User: The target is a two-component response regulator from Croceitalea.

Target sequence: MKINKVYIIDDDLITQFGIKKLLSRVDPDCEVLQFENGKTALSGILADMEKDALPNVLFLDINMPIMDGWQFLEELVKLPIAQKLLINILTSSIDKYDQMKWKEYKMKSHHIIKYDNKPIYQIDIEQLLSVNIAS

Starting nanobody, numbered sequentially: EVQLQESGGGLVQAGGSLRLSCAASGSSRIIAAAGWYRQAPGKQREVVAVIRNDGRTKYVDSVKGRFTISRDNAKNTVYLQMNSLKPEDTAVYYCNVDIDSPRGTDEWGKGTLVTVSS

The predicted pose of the binder on its target:
């Protein structure tokens, strides 16, 4: 599957800057939309649903102001989205509670939900794209 | 296409200061974000600091409290004030910018060498 559009949903400036740079190197034709909380990202999803222009890939941080990553994911899985989205959950730490929440959403949703540690490197982007193509 | 010109590097004693500049030209688009990177001999290029057009900044731990990133939007120029320099800060310093566009760019300048002697 070709990746045409990516959401980066993270309030961390280094992560935002870095992932966009890595995407431009790995897939320069990819459109990147950037959001700093779950509420604005959800509004973006709703708008792109209406345009039939949903992202293929989301990078989703957990700890964000206004609406965090779990709250965003809860709203996302309620939406009637037939296509599979690749959701890569990002975290700065390994927490057993967060791992349990990740597995819970994997079971609740038809979307492909992965869980990775920050920082994100070029090899991580390449591996993510490889799994996406195989799926 | 954006052209980047780093300047301000040089030889300085440990504890000294340098101010790096990065001029961006060749595009009328606004710089949405900018970053400074460095590459020491035999090592990978690493991020040092990032600044957004709203003024927010983020630094890696090794330079916090010593380095300050800033920008002049009217001149499309990004700065790195480096204080309390250490020999381990010796590297070629590169700037990089993210223009106000949904598509990223992978443009790098030639860098500016900073050498910190003990």
């Amino acid at each position: 599957m070709k990746i045409n559009k990516v959401y980066i949903i993270d309030d961390d400036l280094i992560t935002q800057f870095g992932i966009k740079k890595l995407l431009s190197r790995v897939d320069p034709d990819c459109e990147v939309l950037q959001f700093e909380n779950g509420k604005t990202a959800l509004s973006g999803i709703l708008a792109d649903m209406e345009k039939d222009a949903l992202p293929n890939v989301l990078f989703l941080d957990i700890n964000m102001p206004i609406m965090d990553g779990w709250q965003f994911l809860e709203e996302l899985v309620k939406l009637p989205i037939a296509q599979k989205l690749l959701i890569n959950i990002l975290t700065s730490s390994i927490d057993k509670y967060d791992q349990m929440k990740w597995k819970e959403y994997k079971m609740k949703s038809h979307h492909i939900i992965k869980y990775d540690n920050k920082p994100i490197y070029q090899i991580d982007i390449e591996q993510l794209l490889s799994v996406n193509i195989a799926s | 296409e954006v052209q980047l010109q780093e300047s301000g590097g040089g030889l300085v004693q440990a504890g000294g200061s340098l101010r790096l500049s990065c001029a961006a030209s060749g595009s009328s688009r606004i710089i949405a974000a900018a970053g400074w990177y460095r590459q020491a001999p035999g090592k990978q290029r690493e991020v040092v600091a990032v600044i957004r057009n709203d003024g927010r900044t983020k630094y890696v731990d090794s330079v916090k409290g010593r380095f300050t990133i800033s920008r002049d939007n009217a001149k499309n120029t990004v700065y790195l004030q480096m204080n309390s320099l250490k020999p381990e800060d010796t590297a070629v310093y590169y700037c990089n910018v993210d223009i106000d566009s949904p598509r990223g760019t992978d443009e790098w300048g030639k860098g500016t060498l900073v050498t910190v002697s003990s």

All structures and changes in binding here are predictions, not measurements.

The first round is V50T/R56F/G104A. In CDR2, V50 packs against target L13, I14 and F17, while R56 touches L13 and pairs with E36. In CDR3, G104 grazes target K20 and S24. What happens?

Reply: A large predicted loss, so the starting design stays. No reliable pose emerges. Adding polarity against a hydrophobic patch and removing a salt bridge could both contribute.

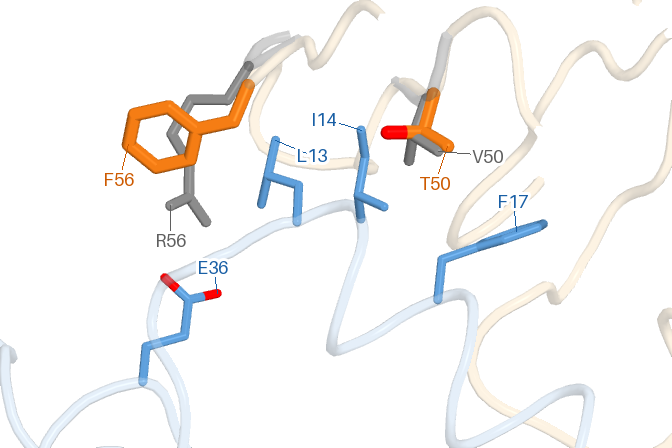
V50T/R56F overlaid on the earlier pose near target L13, I14, F17 and E36, with old side chains gray, new ones orange and target residues blue. The close-ups each come from a single predicted structure, whose polar contacts are dashed; the text goes by what most predictions agree on, which may be fewer bonds.

User: And K58A/G104P? CDR2's K58 forms a salt bridge with target D12 and touches L13 and I14; G104 makes little contact.

Reply: This is expected to enhance affinity and becomes the best design so far. A58 keeps the hydrophobic contacts without the bridge. P104 nestles among target K20, L23, S24, P28, C30 and V32, probably filling space and stiffening the loop, though neither replacement is tested alone.

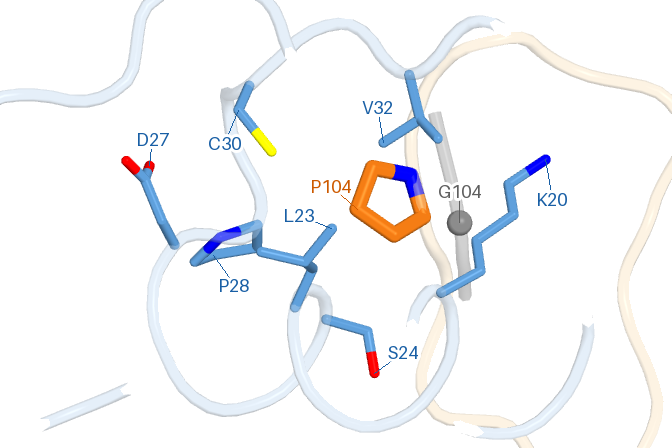
G104P among target K20, L23, S24, P28, C30 and V32.

User: What about R56T/I99V? R56 pairs with target E36, and CDR3's I99 brushes K20.

Reply: A predicted loss, so neither is kept. T56 hardly reaches target L13, V99 has no stable contact, and binder R45 approaches the like-charged target R25. The missing salt bridge is a likely cause.

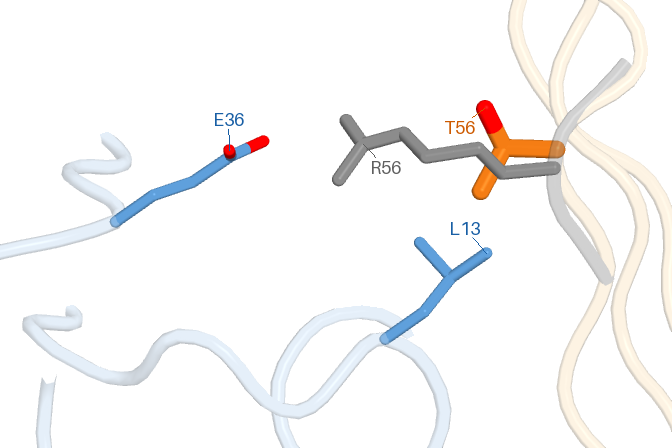
R56T near target L13 and E36.

User: Next is R52Y/P102S. CDR2's R52 touches target L13 and pairs with E36; P102 hydrogen-bonds to target V32, backbone to backbone.

Reply: The pair brings a predicted gain and is carried forward. Y52 rests on target L13 and hydrogen-bonds to the L13 and F17 backbone, while S102 preserves the V32 bond. A ring may suit this hydrophobic surface better than a charge.

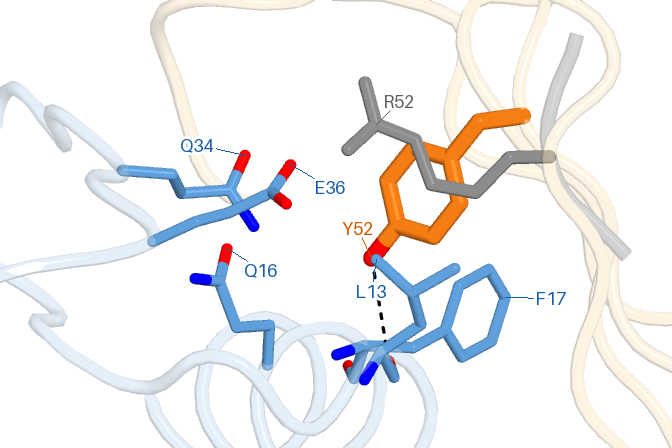
R52Y near target L13, F17 and E36.

User: How does Y52R/S101P/D106E fare? Y52 holds target L13 and F17; in CDR3, S101 has a backbone hydrogen bond with target K20, and D106 touches K21.

Reply: It is expected to reduce affinity and is dropped. P101 keeps its bond, and E106 engages target S24 and R25. But R52 only touches L13, so losing tyrosine may outweigh those additions.

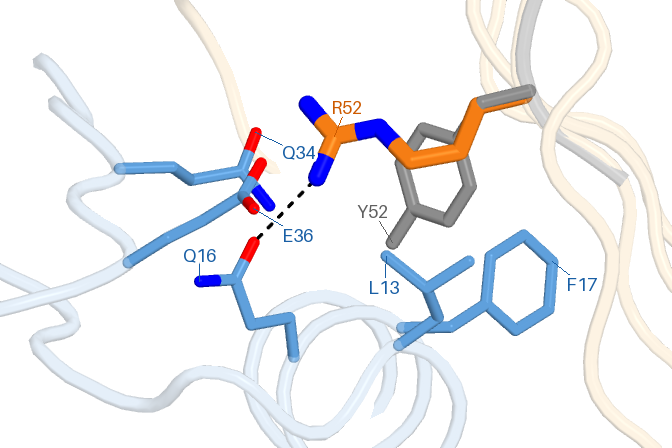
Y52R near target L13, F17 and E36.

User: And I99L/S101P/T105R, all in CDR3? I99 has no lasting contact, while S101 and T105 make backbone hydrogen bonds with target K20 and K21, respectively.

Reply: A predicted gain makes this the best design so far. R105 packs against target P28, hydrogen-bonds to its backbone and forms a salt bridge with D29. That new anchor is the likeliest reason, since L99 and P101 add no contacts.

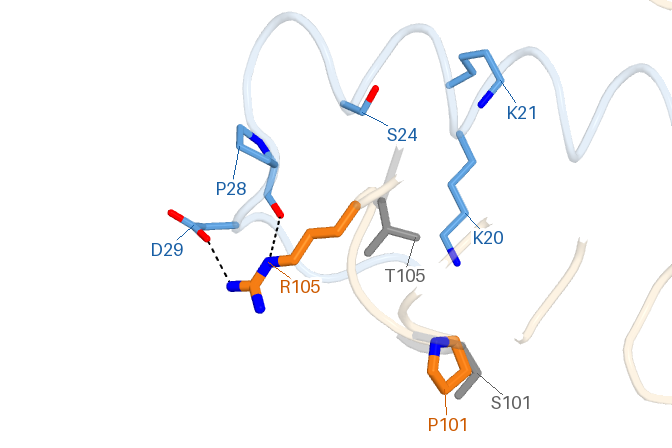
S101P/T105R near target K20, K21, P28 and D29.

User: What of Y52Q/P104Q? Y52 lies against target L13 and F17, and P104 sits in the pocket around L23 and V32.

Reply: Predicted affinity falls sharply, and both are discarded. Q52 retains only target L13, and Q104 just skims P28. Flexible, polar glutamines probably replace these rings poorly.

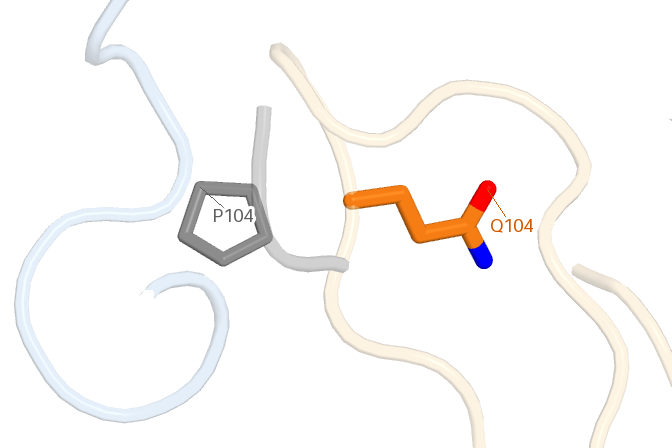
P104Q with the old binder overlaid on the new pose, and no target residue close enough to draw.

User: Then P101W/P104F/R105H? P101 bonds with target K20, P104 fills its pocket, and R105 grips P28 and D29.

Reply: A predicted loss; the best design so far stands. W101 adds contacts with target Q16, F17 and Q34, and F104 occupies the pocket, but H105 makes no lasting contact. Extra packing apparently cannot offset losing arginine's anchor or proline's rigidity.

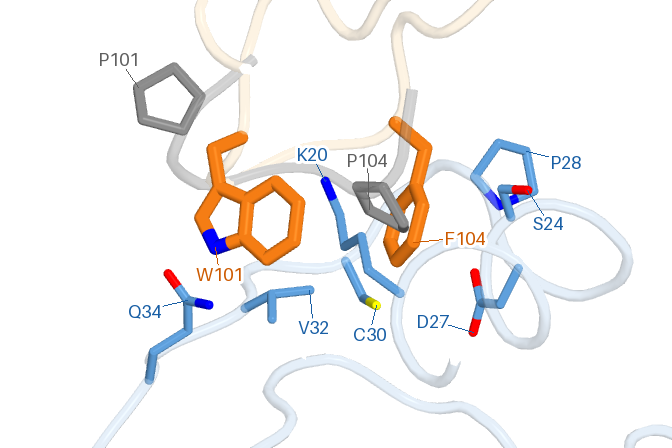
P101W/P104F near target K20, S24, P28, V32 and Q34.

User: What about Y52F/S102R? Y52 packs against target L13 and F17 and bonds to their backbone; S102 bonds to V32.

Reply: Predicted binding is essentially unchanged, so neither is adopted. F52 keeps the packing without the hydrogen bonds. R102 keeps its backbone bond and adds target L33 and a salt bridge with E31. The hydroxyl seems dispensable, unless R102 compensates.

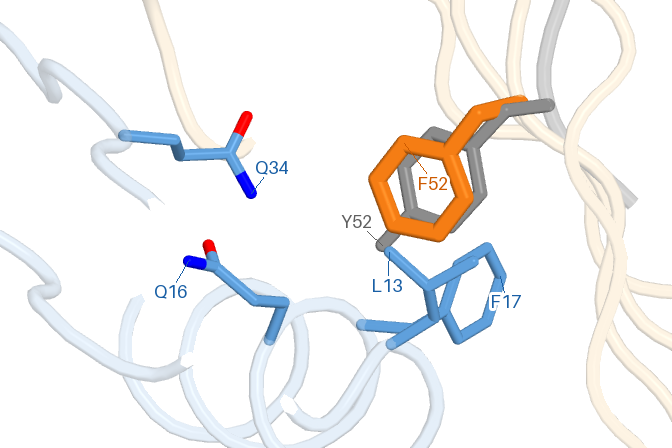
Y52F beside target L13 and F17.

User: And D98E/P101E? CDR3's D98 forms a salt bridge with target K20, which also bonds with P101's backbone.

Reply: Expected affinity holds level, and neither is kept. E98 reaches target F17, K20 and K21, and E101 retains the backbone bond. Binder Y37 loses target K21 and binder D100 loses K20, perhaps cancelling the additions.

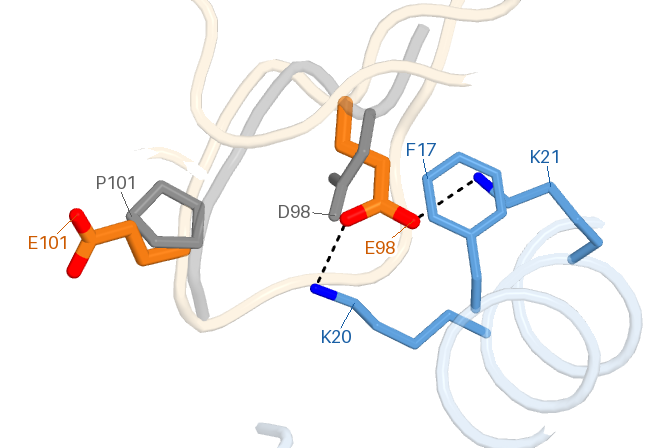
D98E/P101E near target F17, K20 and K21.

User: How about Y52L/P101E/S102G? Y52 covers target L13 and F17, while P101 and S102 make backbone bonds with K20 and V32.

Reply: No real change is predicted, so the design stays put. L52 still packs against target L13, and both backbone bonds survive. Hydrophobic bulk may suffice at 52, while 101 and 102 seem to work through their backbones.

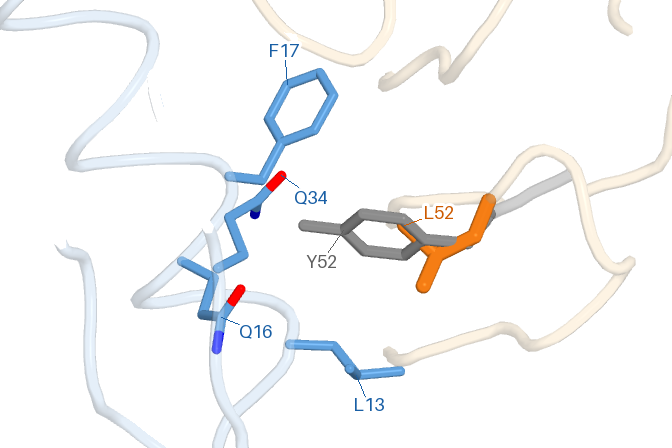
Y52L near target L13 and F17.

User: Next, Y52R/R105V. Y52 engages target L13 and F17; R105 holds P28 and D29.

Reply: This is expected to reduce affinity greatly and is set aside. R52 regains the salt bridge with target E36 but loses F17, and V105 only grazes K21, S24 and P28. Two anchors probably weaken together.

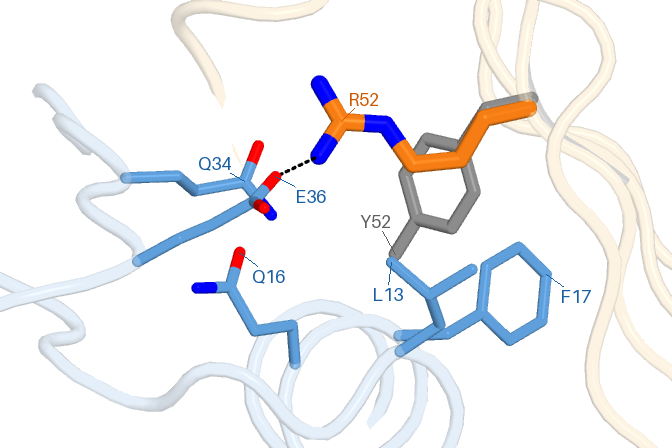
Y52R beside target L13, F17 and E36.

User: And A34S/D98E? CDR1's A34 brushes target F17, and D98 pairs with K20.

Reply: The prediction is about even, and neither goes forward. S34 remains peripheral. E98 pairs with target K20 and K21, but binder Y37, Y52 and D100 each lose a contact, suggesting another trade.

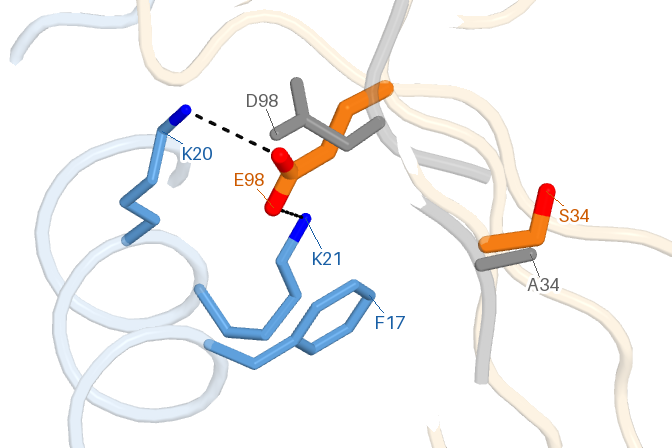
A34S/D98E near target F17, K20 and K21.

User: What about Y52S/R56S/D100T? Y52 packs against target L13 and F17, R56 pairs with E36, and CDR3's D100 has a backbone bond with K20.

Reply: A large predicted loss rules it out. No dependable pose is found; plausibly, serines are too short to cover target L13 or reach E36.

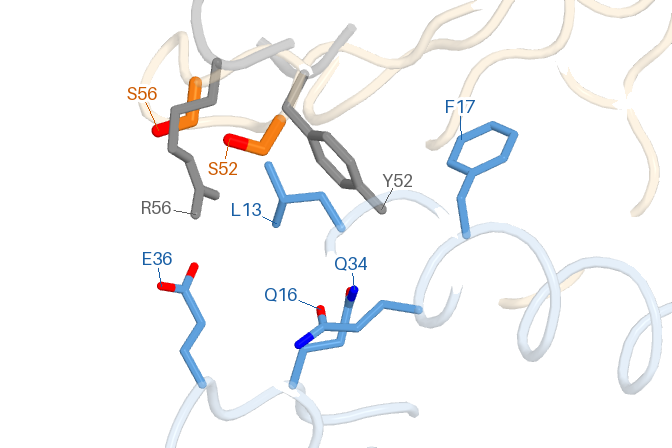
Y52S/R56S near target L13, F17 and E36.

User: And G35R/T57S? CDR1's G35 lightly touches target F17, as CDR2's T57 does L13.

Reply: Expected affinity drops steeply, so both are dropped. The pose is uncertain, but arginine may crowd target F17 and bring positive charge near K21.

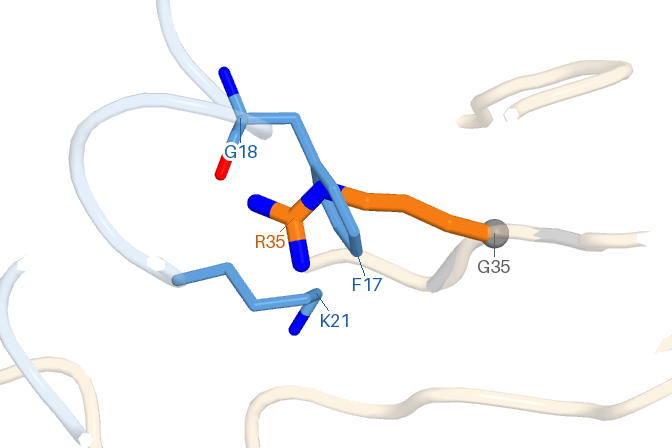
G35R overlaid on the earlier pose near target F17, G18 and K21.

User: How does G35R/D98L/D100Q do? G35 grazes target F17, while D98 and D100 hold K20 by a salt bridge and a backbone bond.

Reply: It gives a large predicted loss and is not kept. Again there is no trustworthy pose. Crowding by R35 is a shared suspect, and removing two acids beside the target's lysines could add to it.

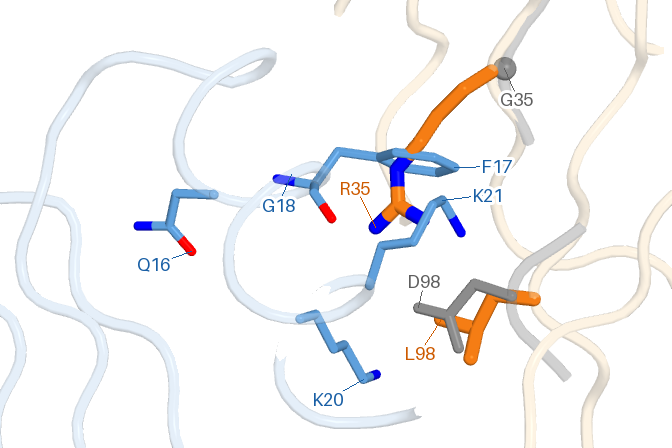
G35R/D98L overlaid on the earlier pose near target F17, K20 and K21.

User: And A58T/D98E? A58 touches target L13 and I14, and D98 pairs with K20.

Reply: Predicted binding barely moves, so neither is retained. T58 keeps both contacts and E98 bridges both lysines, but binder V50 loses target L13 and I14, possibly offsetting that.

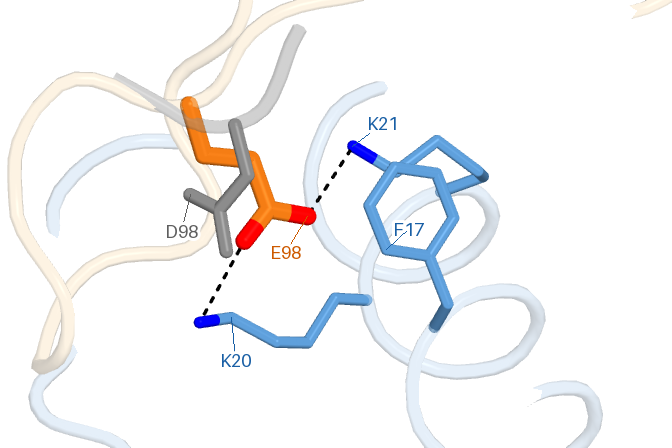
D98E near target F17, K20 and K21.

User: Which design is best overall, and what does this target want?

Reply: The round six design, carrying R52Y/K58A/I99L/S101P/P102S/G104P/T105R, is a large predicted gain over the start, with a confidently modelled interface.

Its sequence: EVQLQESGGGLVQAGGSLRLSCAASGSSRIIAAAGWYRQAPGKQREVVAVIYNDGRTAYVDSVKGRFTISRDNAKNTVYLQMNSLKPEDTAVYYCNVDLDPSRPRDEWGKGTLVTVSS

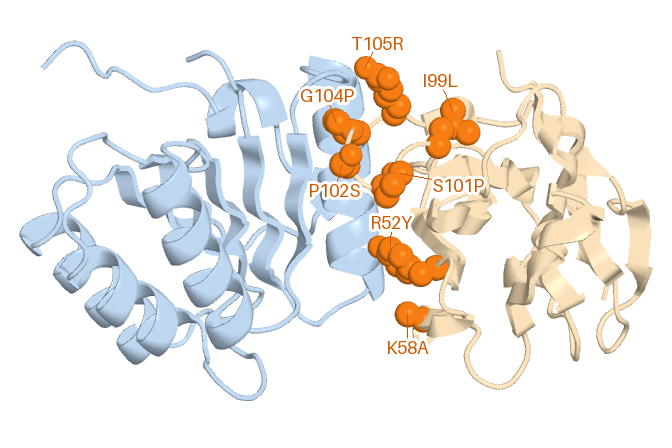
The final complex, target pale blue and binder pale orange, with changed side chains as orange spheres.

Because replacements come in groups, individual roles are inferred. The predictions favor covering target L13, I14 and F17 with binder Y37, V50, a small residue at 58 and a sizeable hydrophobic one at 52: tyrosine, phenylalanine or leucine. They favor complementary charges around that patch, with arginine at 56 for target E36, an acid at 98 for K20, and arginine at 105 for D29. Proline at 104 suits the pocket around target L23 and V32, while 101 and 102 bond through their backbones and tolerate several side chains.

The predictions argue against bulk at binder position 35, arginine or polar residues such as glutamine and serine at 52, and giving up R56, P104 or R105.